# Mutations in a minibinder against holo-[acyl-carrier-protein] synthase

The target is holo-[acyl-carrier-protein] synthase from Nitrobacteraceae, an enzyme that attaches the phosphopantetheine arm to acyl carrier protein. The site spans several helices with adjoining strands and loops, and a 63-residue minibinder meets it with two helices.

Target sequence: MMVLGHGVDLVDVESIRRWIEDPRDPLVSRCFNAEEITEIGEGSDRVERLAGRFAAKEAVLKALGTGYGAGISFKDVVVRRNAGCPPEVVLRGGAASAAAAMGVIDWKLSISHAGGMSIASAIALGVPPQSAHPAEGPR

Starting binder: MTKKLREDYKELGKLQRRLAYVNRALASGKPSAADVKALKADRIMIERFLRIIRHSIAEQLAQ

Predicted complex (target, then binder):
Amino acid sequence: MMVLGHGVDLVDVESIRRWIEDPRDPLVSRCFNAEEITEIGEGSDRVERLAGRFAAKEAVLKALGTGYGAGISFKDVVVRRNAGCPPEVVLRGGAASAAAAMGVIDWKLSISHAGGMSIASAIALGVPPQSAHPAEGPR
Amino acid sequence: MTKKLREDYKELGKLQRRLAYVNRALASGKPSAADVKALKADRIMIERFLRIIRHSIAEQLAQ
Repeated sequence: MMVLGHGVDLVDVESIRRWIEDPRDPLVSRCFNAEEITEIGEGSDRVERLAGRFAAKEAVLKALGTGYGAGISFKDVVVRRNAGCPPEVVLRGGAASAAAAMGVIDWKLSISHAGGMSIASAIALGVPPQSAHPAEGPR
Repeated sequence: MTKKLREDYKELGKLQRRLAYVNRALASGKPSAADVKALKADRIMIERFLRIIRHSIAEQLAQ
């Protein structure tokens, strides 16, 4: 299994706070699915969790090499956290199709917070689609 | 034009004006080093949201 892509993204938590505190702008609902919003909840660390997931979505899109809107929606990248587990990446729609075309089987996602910043690292793991094109020459 | 599309264009306009302000401030050379850092952070976020809004508009226009 090989590294097929790697993305890193850094997000300023205060920038996220300013945007989510603007009641005129529903950008949170444009970036996050209802299930994600519910999972993040309403606690005092909500802004930091939103910033971390925003960074994670960006990191995944960078790892796919699709950062210029090639029919891939930001909401296609879903970050989930099962109790006691690291965050997981679930891809939908165009993002899932792009990952499959690259041969991605698994993701390693890490999110960290310090100094008013959130950082996410996403590593795409899998097998290049060379198995669909026989190796050069006989077998 | 649908309500959603009209709202998206309104958000696009607001983001474009905020970006123009940030770019003018950065080009002026007047902000302190701390203010430059904050302005650059704002620019990064504005550009990210512009990408998201433009994608939403493009999807709606393709329907």

All structures are predictions, and each outcome comes from comparing computed interfaces, not from measurement. Every variant is built on and compared with the current lead, initially the starting binder.

## 1. L15V, M45H and R48Y

In helix 1, L15V shortens a leucine resting on target Trp19. In helix 2, M45H replaces a methionine against target Ser15, Ile16 and Phe54, while R48Y removes an arginine that pairs with target Asp9, hydrogen-bonds to the Leu10 backbone and touches Phe54.

Predicted binding is reduced, and the variant cannot be placed reliably. Losing the charge at binder position 48 is one plausible cause.

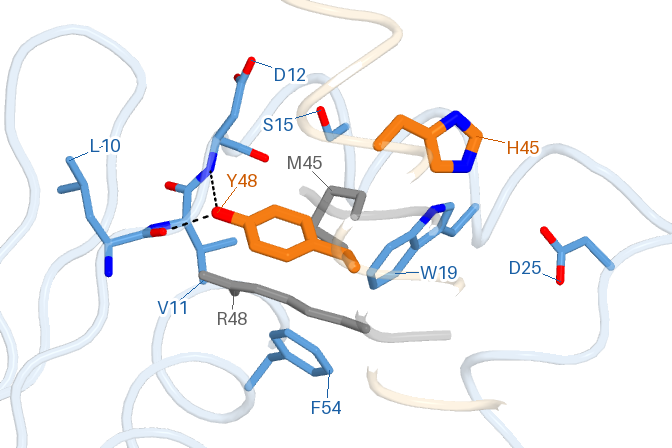
R48Y and M45H near target Leu10, Ser15 and Phe54, with old side chains gray, new ones orange and target residues blue. In every panel, a dashed line is a polar contact in that particular model; a bond that most other predictions lack is treated as absent in the text.

## 2. D42H and R48Y

D42H removes a helix 2 salt bridge to target Arg18, and R48Y removes the one to target Asp9.

This is a poorer predicted binder, with an uncertain pose. Suspicion falls on the recurring tyrosine, which cannot balance an acidic partner, although it is never tested alone.

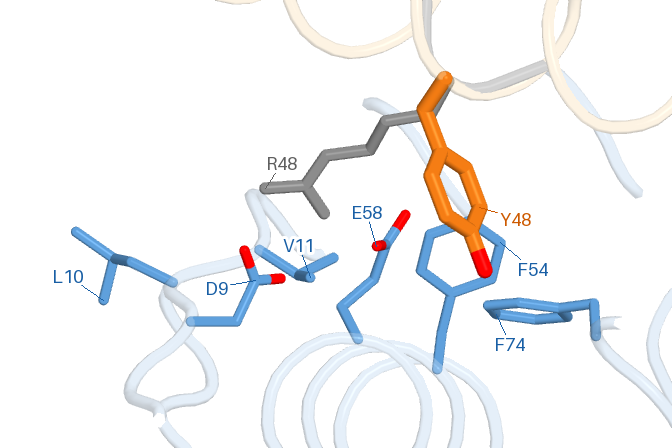
R48Y, overlaid on the lead's pose, near target Asp9, Phe54 and Glu58.

## 3. Q16E and I52V

Q16E changes a helix 1 residue with no consistent target contact. I52V trims a helix 2 side chain lying against target Phe54 and Phe74.

Predicted binding is greatly improved, and the variant becomes the current lead. Binder Glu16 stays out of contact, while Val52 meets target Arg30, Cys31, Tyr68 and Phe74. Binder Lys4 now touches target Arg30, and binder Glu7 pairs with that arginine and rests on target Pro26. Helix 1 may be better seated, but neither mutation can be credited separately.

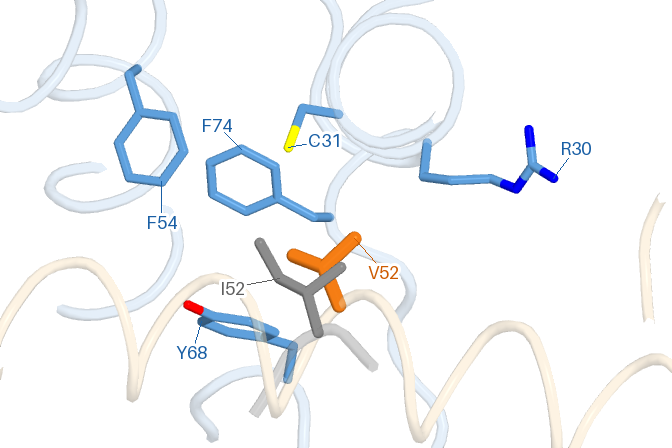
I52V among target Arg30, Cys31, Phe54, Tyr68 and Phe74.

## 4. E11L and M45Q

E11L replaces a helix 1 glutamate that touches target Pro26 and lies near the similarly charged Asp25. M45Q puts an amide where methionine meets target Ser15, Ile16 and Phe54.

The result is a better predicted binder and takes over as lead. Binder Leu11 contacts target Pro26 and Leu27, while binder Gln45 keeps Ser15 and Ile16. Exchanging repulsion for nonpolar packing may explain the gain, which comes despite lost salt bridges from binder Asp42 to target Arg18 and binder Arg48 to target Glu58.

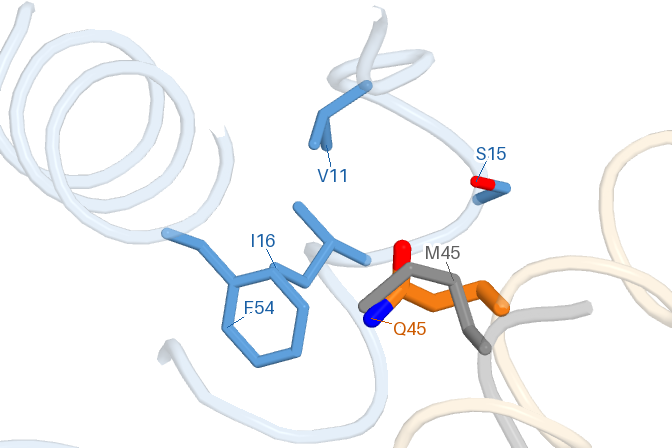
M45Q beside target Ser15, Ile16 and Phe54.

## 5. L11V and D42K

L11V shortens the leucine on target Pro26 and Leu27. D42K reverses the charge of an aspartate that now only grazes target Ser15 and Arg18.

Predicted binding is essentially unchanged, so the lead stands. Binder Val11 keeps both partners, and Lys42 rests on target Ser15. A smaller hydrophobe appears sufficient at position 11.

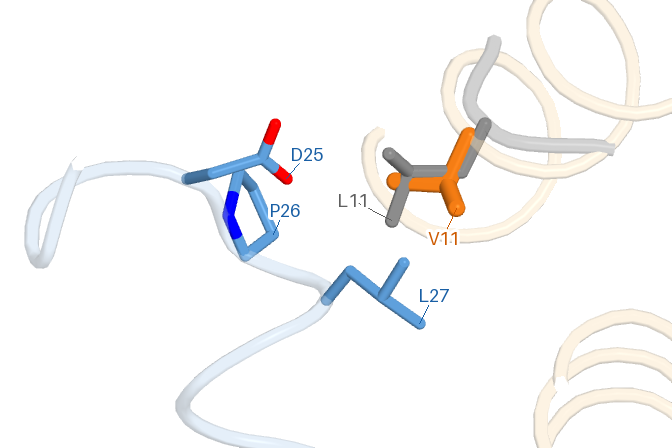
L11V near target Asp25, Pro26 and Leu27.

## 6. K4E and R18N

Both mutations remove positive charge from helix 1. K4E changes a lysine against target Arg30, and R18N an arginine that touches target Trp19 near the target's own Arg18.

The pair leaves predicted binding about level and is not kept. Binder Glu4 contacts target Arg30, with a backbone hydrogen bond, and binder Asn18 still touches Trp19. These like-charge pairings seem to cost little.

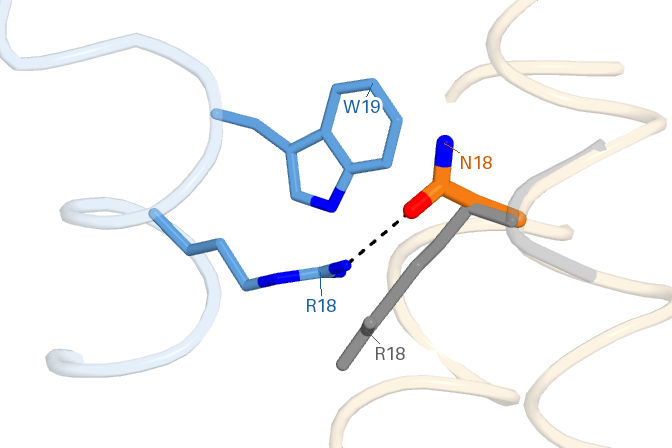
R18N beside target Arg18 and Trp19.

## 7. R48F and H55M

R48F puts an aromatic ring in place of the arginine held by target Asp9, Leu10 and Phe54. H55M replaces a helix 2 histidine that touches target Tyr68 and Ser73 and hydrogen-bonds to the Ile72 backbone.

Predicted binding is sharply reduced, and the lead is retained. Binder Phe48 meets target Phe54 and Phe74, and Met55 lies along the loop, but the salt bridge and hydrogen bonds of the old residues disappear. Binder Phe49 also loses target Ile16 and Ile20. Nonpolar packing probably cannot replace the polar anchoring at position 48.

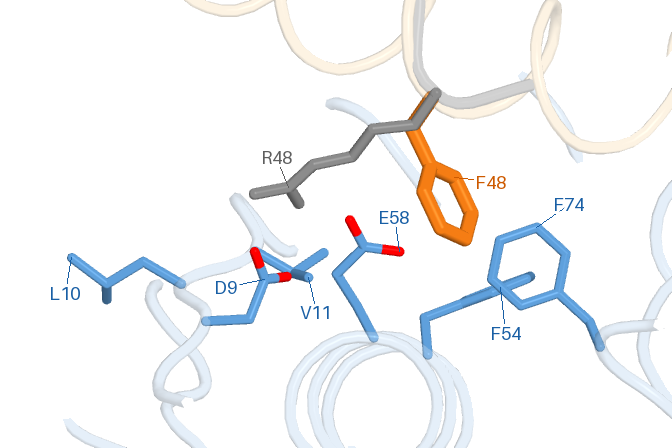
R48F among target Asp9, Leu10, Phe54 and Phe74.

## 8. L11V and R18Q

L11V again trims the contact with target Pro26 and Leu27, while R18Q neutralizes the binder arginine on target Trp19.

There is no appreciable change in predicted binding, and the lead stays. Both new residues keep these packing partners, though binder Ile53 loses target Leu27 and Arg30. Binder position 18 appears able to cover the tryptophan without being charged.

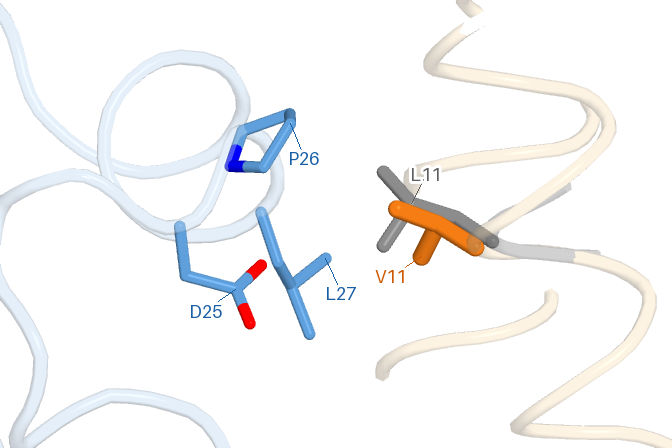
L11V next to target Pro26 and Leu27.

## 9. D8E, Q45M and V52W

D8E lengthens a helix 1 aspartate paired with target Arg30. Q45M restores methionine beside target Ser15 and Ile16, and V52W enlarges the valine enclosed by target Arg30, Cys31, Tyr68 and Phe74.

The variant is a far poorer predicted binder, with no dependable pose. Tryptophan may be too bulky for this pocket, especially as Met45 was present in an earlier lead and Glu8 preserves the charge.

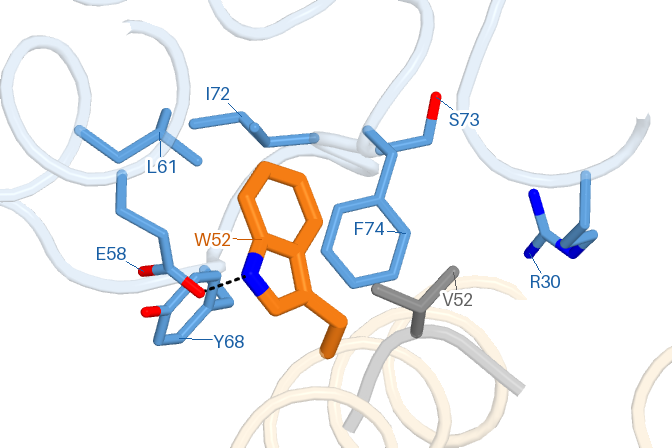
V52W near target Arg30, Leu61, Tyr68 and Phe74.

## 10. D8S and Q45Y

D8S removes the charge that pairs with target Arg30, and Q45Y places a ring where glutamine meets target Ser15 and Ile16.

A large reduction in predicted binding rules the variant out. Binder Ser8 offers Arg30 only a hydrogen bond, while Tyr45 adds target Val11 and a hydrogen bond to the Asp12 backbone. Binder Glu7 loses target Pro26, and Lys14 loses target Trp19. The missing salt bridge or the larger ring could be unsettling helix 1.

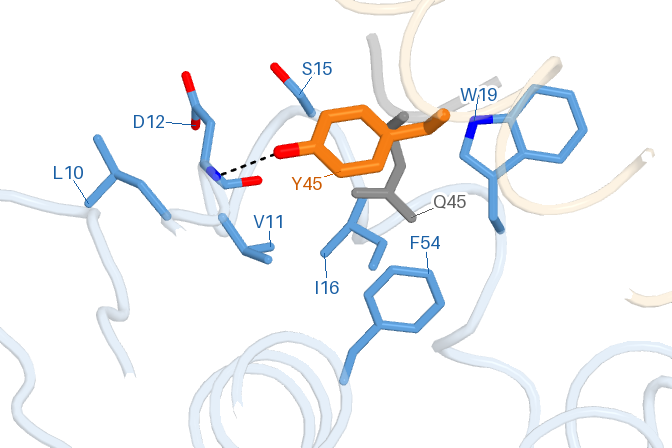
Q45Y near target Val11, Asp12, Ser15 and Ile16.

## 11. K4R and H55D

K4R keeps a positive charge against target Arg30. H55D replaces the histidine contacting target Tyr68, Ile72 and Ser73.

Predicted binding holds roughly steady, leaving the lead in place. Binder Arg4 gains a backbone hydrogen bond with Arg30, whereas Asp55 only brushes the target loop. Unless the effects cancel, the histidine is dispensable, which points toward R48F as the problem in variant 7.

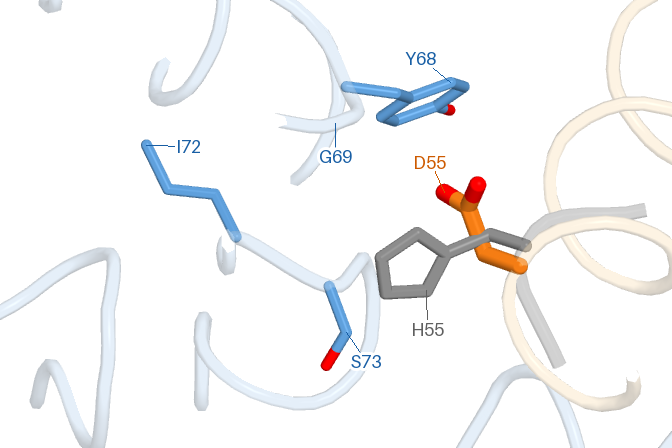
H55D beside target Tyr68, Ile72 and Ser73.

## 12. L15F and E59A

L15F enlarges the leucine on target Trp19, and E59A truncates a helix 2 glutamate in marginal contact with target Ser73.

Predicted binding is reduced, and neither mutation is kept. Binder Phe15 reaches target Leu27 as well as Trp19, Ala59 has no stable contact, and binder Phe49 loses target Ile16. The ring may crowd this patch, but the contacts give no clear explanation.

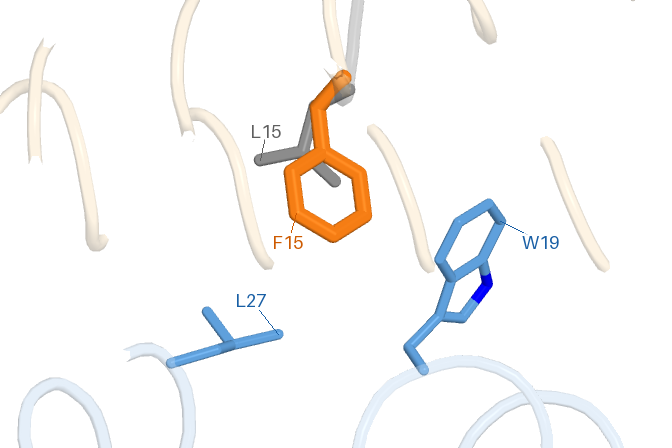
L15F against target Trp19 and Leu27.

## 13. Q45P, I46L and R48K

Q45P changes the glutamine on target Ser15 and Ile16, and I46L the isoleucine on target Trp19. R48K shortens the basic residue at target Asp9, Leu10 and Phe54.

This combination is a poorer predicted binder than the lead, which stands. Binder Pro45 keeps only Ser15, and Leu46 stays on Trp19. Binder Lys48 retains Asp9 and Phe54 and touches target Glu58, but lacks the Leu10 hydrogen bond. Proline distorting helix 2 is a likely cause, consistent with binder Ala41 losing target Asp12.

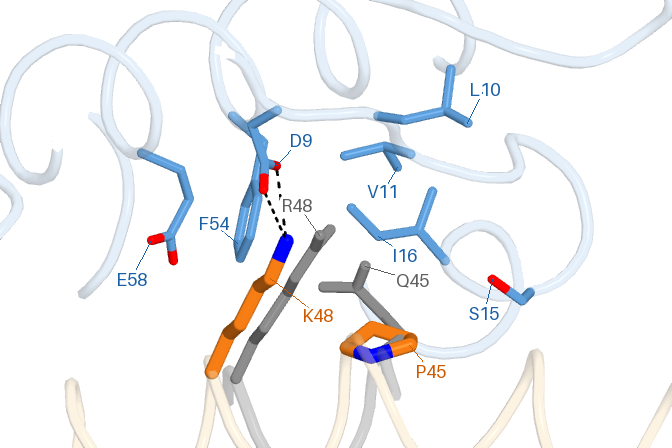
R48K and Q45P near target Asp9, Ser15, Ile16 and Glu58.

## 14. F49V and R51P

F49V shrinks a helix 2 phenylalanine surrounded by target Ile16, Trp19, Ile20, Leu27, Cys31 and Phe54. R51P replaces an arginine that pairs with target Glu58 and touches Tyr68.

Predicted binding is severely reduced, and no trustworthy pose emerges. An underfilled hydrophobic pocket, a lost salt bridge and a proline within the helix could each contribute.

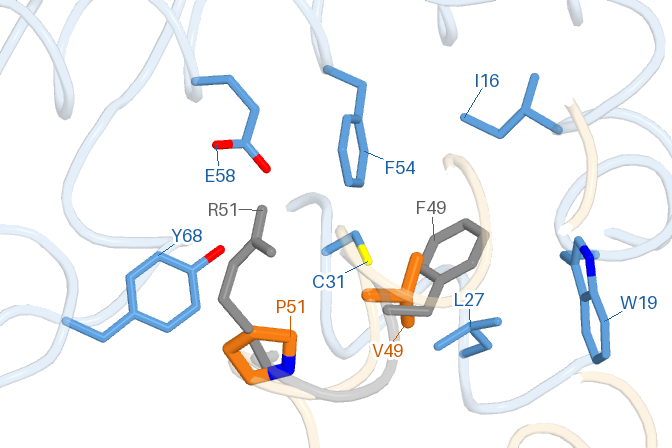
F49V and R51P, overlaid on the lead's pose, near target Trp19, Phe54, Glu58 and Tyr68.

## 15. L11M and V52I

L11M changes the leucine on target Pro26 and Leu27. V52I restores isoleucine among target Arg30, Cys31, Tyr68 and Phe74.

With predicted binding effectively unchanged, the lead remains. Binder Met11 exchanges Pro26 for target Trp19, and Ile52 adds target Phe54. The pocket apparently accepts either branched residue, so valine's smaller size may not explain the gain in variant 3.

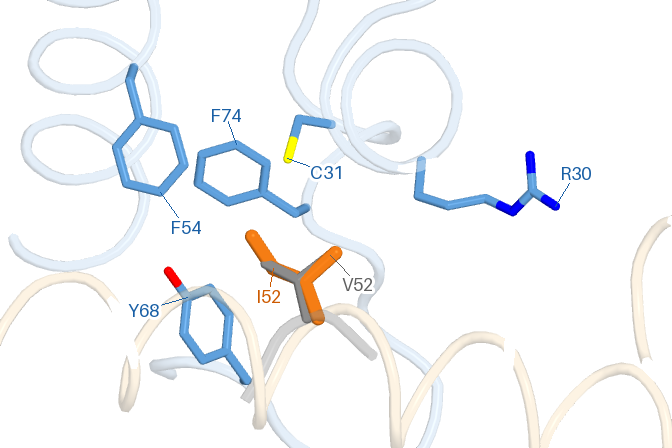
V52I among target Cys31, Phe54, Tyr68 and Phe74.

## 16. K4R, A41L and R48K

K4R changes the lysine against target Arg30, and A41L enlarges a helix 2 alanine on target Asp12. R48K replaces the arginine at target Asp9, Leu10 and Phe54.

Predicted binding is improved, and all three mutations are carried forward. Binder Arg4 adds a backbone hydrogen bond with Arg30, and Leu41 stays on Asp12. Binder Lys48 keeps the Asp9 salt bridge, Leu10 hydrogen bond and Phe54 contact, and touches target Glu58. Binder Asp42 pairs with target Arg18 again and hydrogen-bonds to Trp19. Helix 2 may sit better, though no mutation is isolated.

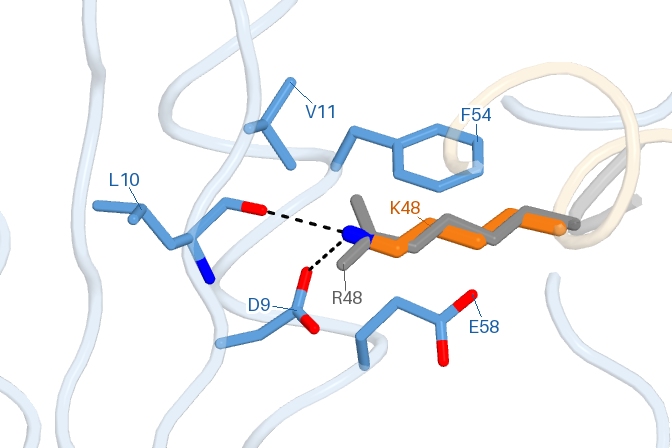
R48K near target Asp9, Leu10, Phe54 and Glu58.

## The resulting design and what the target favors

Variant 16 is the best design, with a confidently modelled interface and greatly improved predicted binding over the start. It carries K4R, E11L, Q16E, A41L, M45Q, R48K and I52V.

Final binder: MTKRLREDYKLLGKLERRLAYVNRALASGKPSAADVKALKLDRIQIEKFLRVIRHSIAEQLAQ

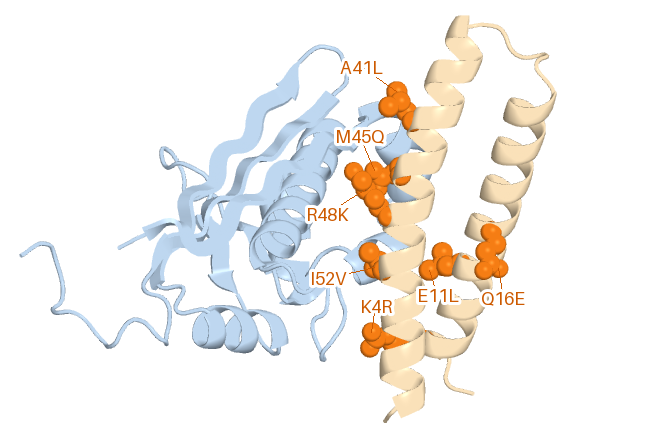
The final complex, with the target pale blue, the binder pale orange and side chains that differ from the start as orange spheres.

Because mutations always come in groups, preferences at single positions are inferences. On binder helix 2, the predictions favor phenylalanine at 49 in the pocket lined by target Trp19, Leu27 and Phe54, and valine or isoleucine at 52 beside target Phe74. They also favor lysine or arginine at 48 facing target Asp9, arginine at 51 facing target Glu58, and glutamine at 45.

On binder helix 1, they favor acidic residues at 7 and 8 around target Arg30, an aliphatic residue at 11 over target Leu27, and leucine at 15 on target Trp19. Binder positions 4, 18 and 42 appear tolerant of charge changes.

The predictions argue against aromatic residues at binder positions 15, 45 and 48, tryptophan at 52, a small residue at 49, loss of the acid at 8, and proline within helix 2.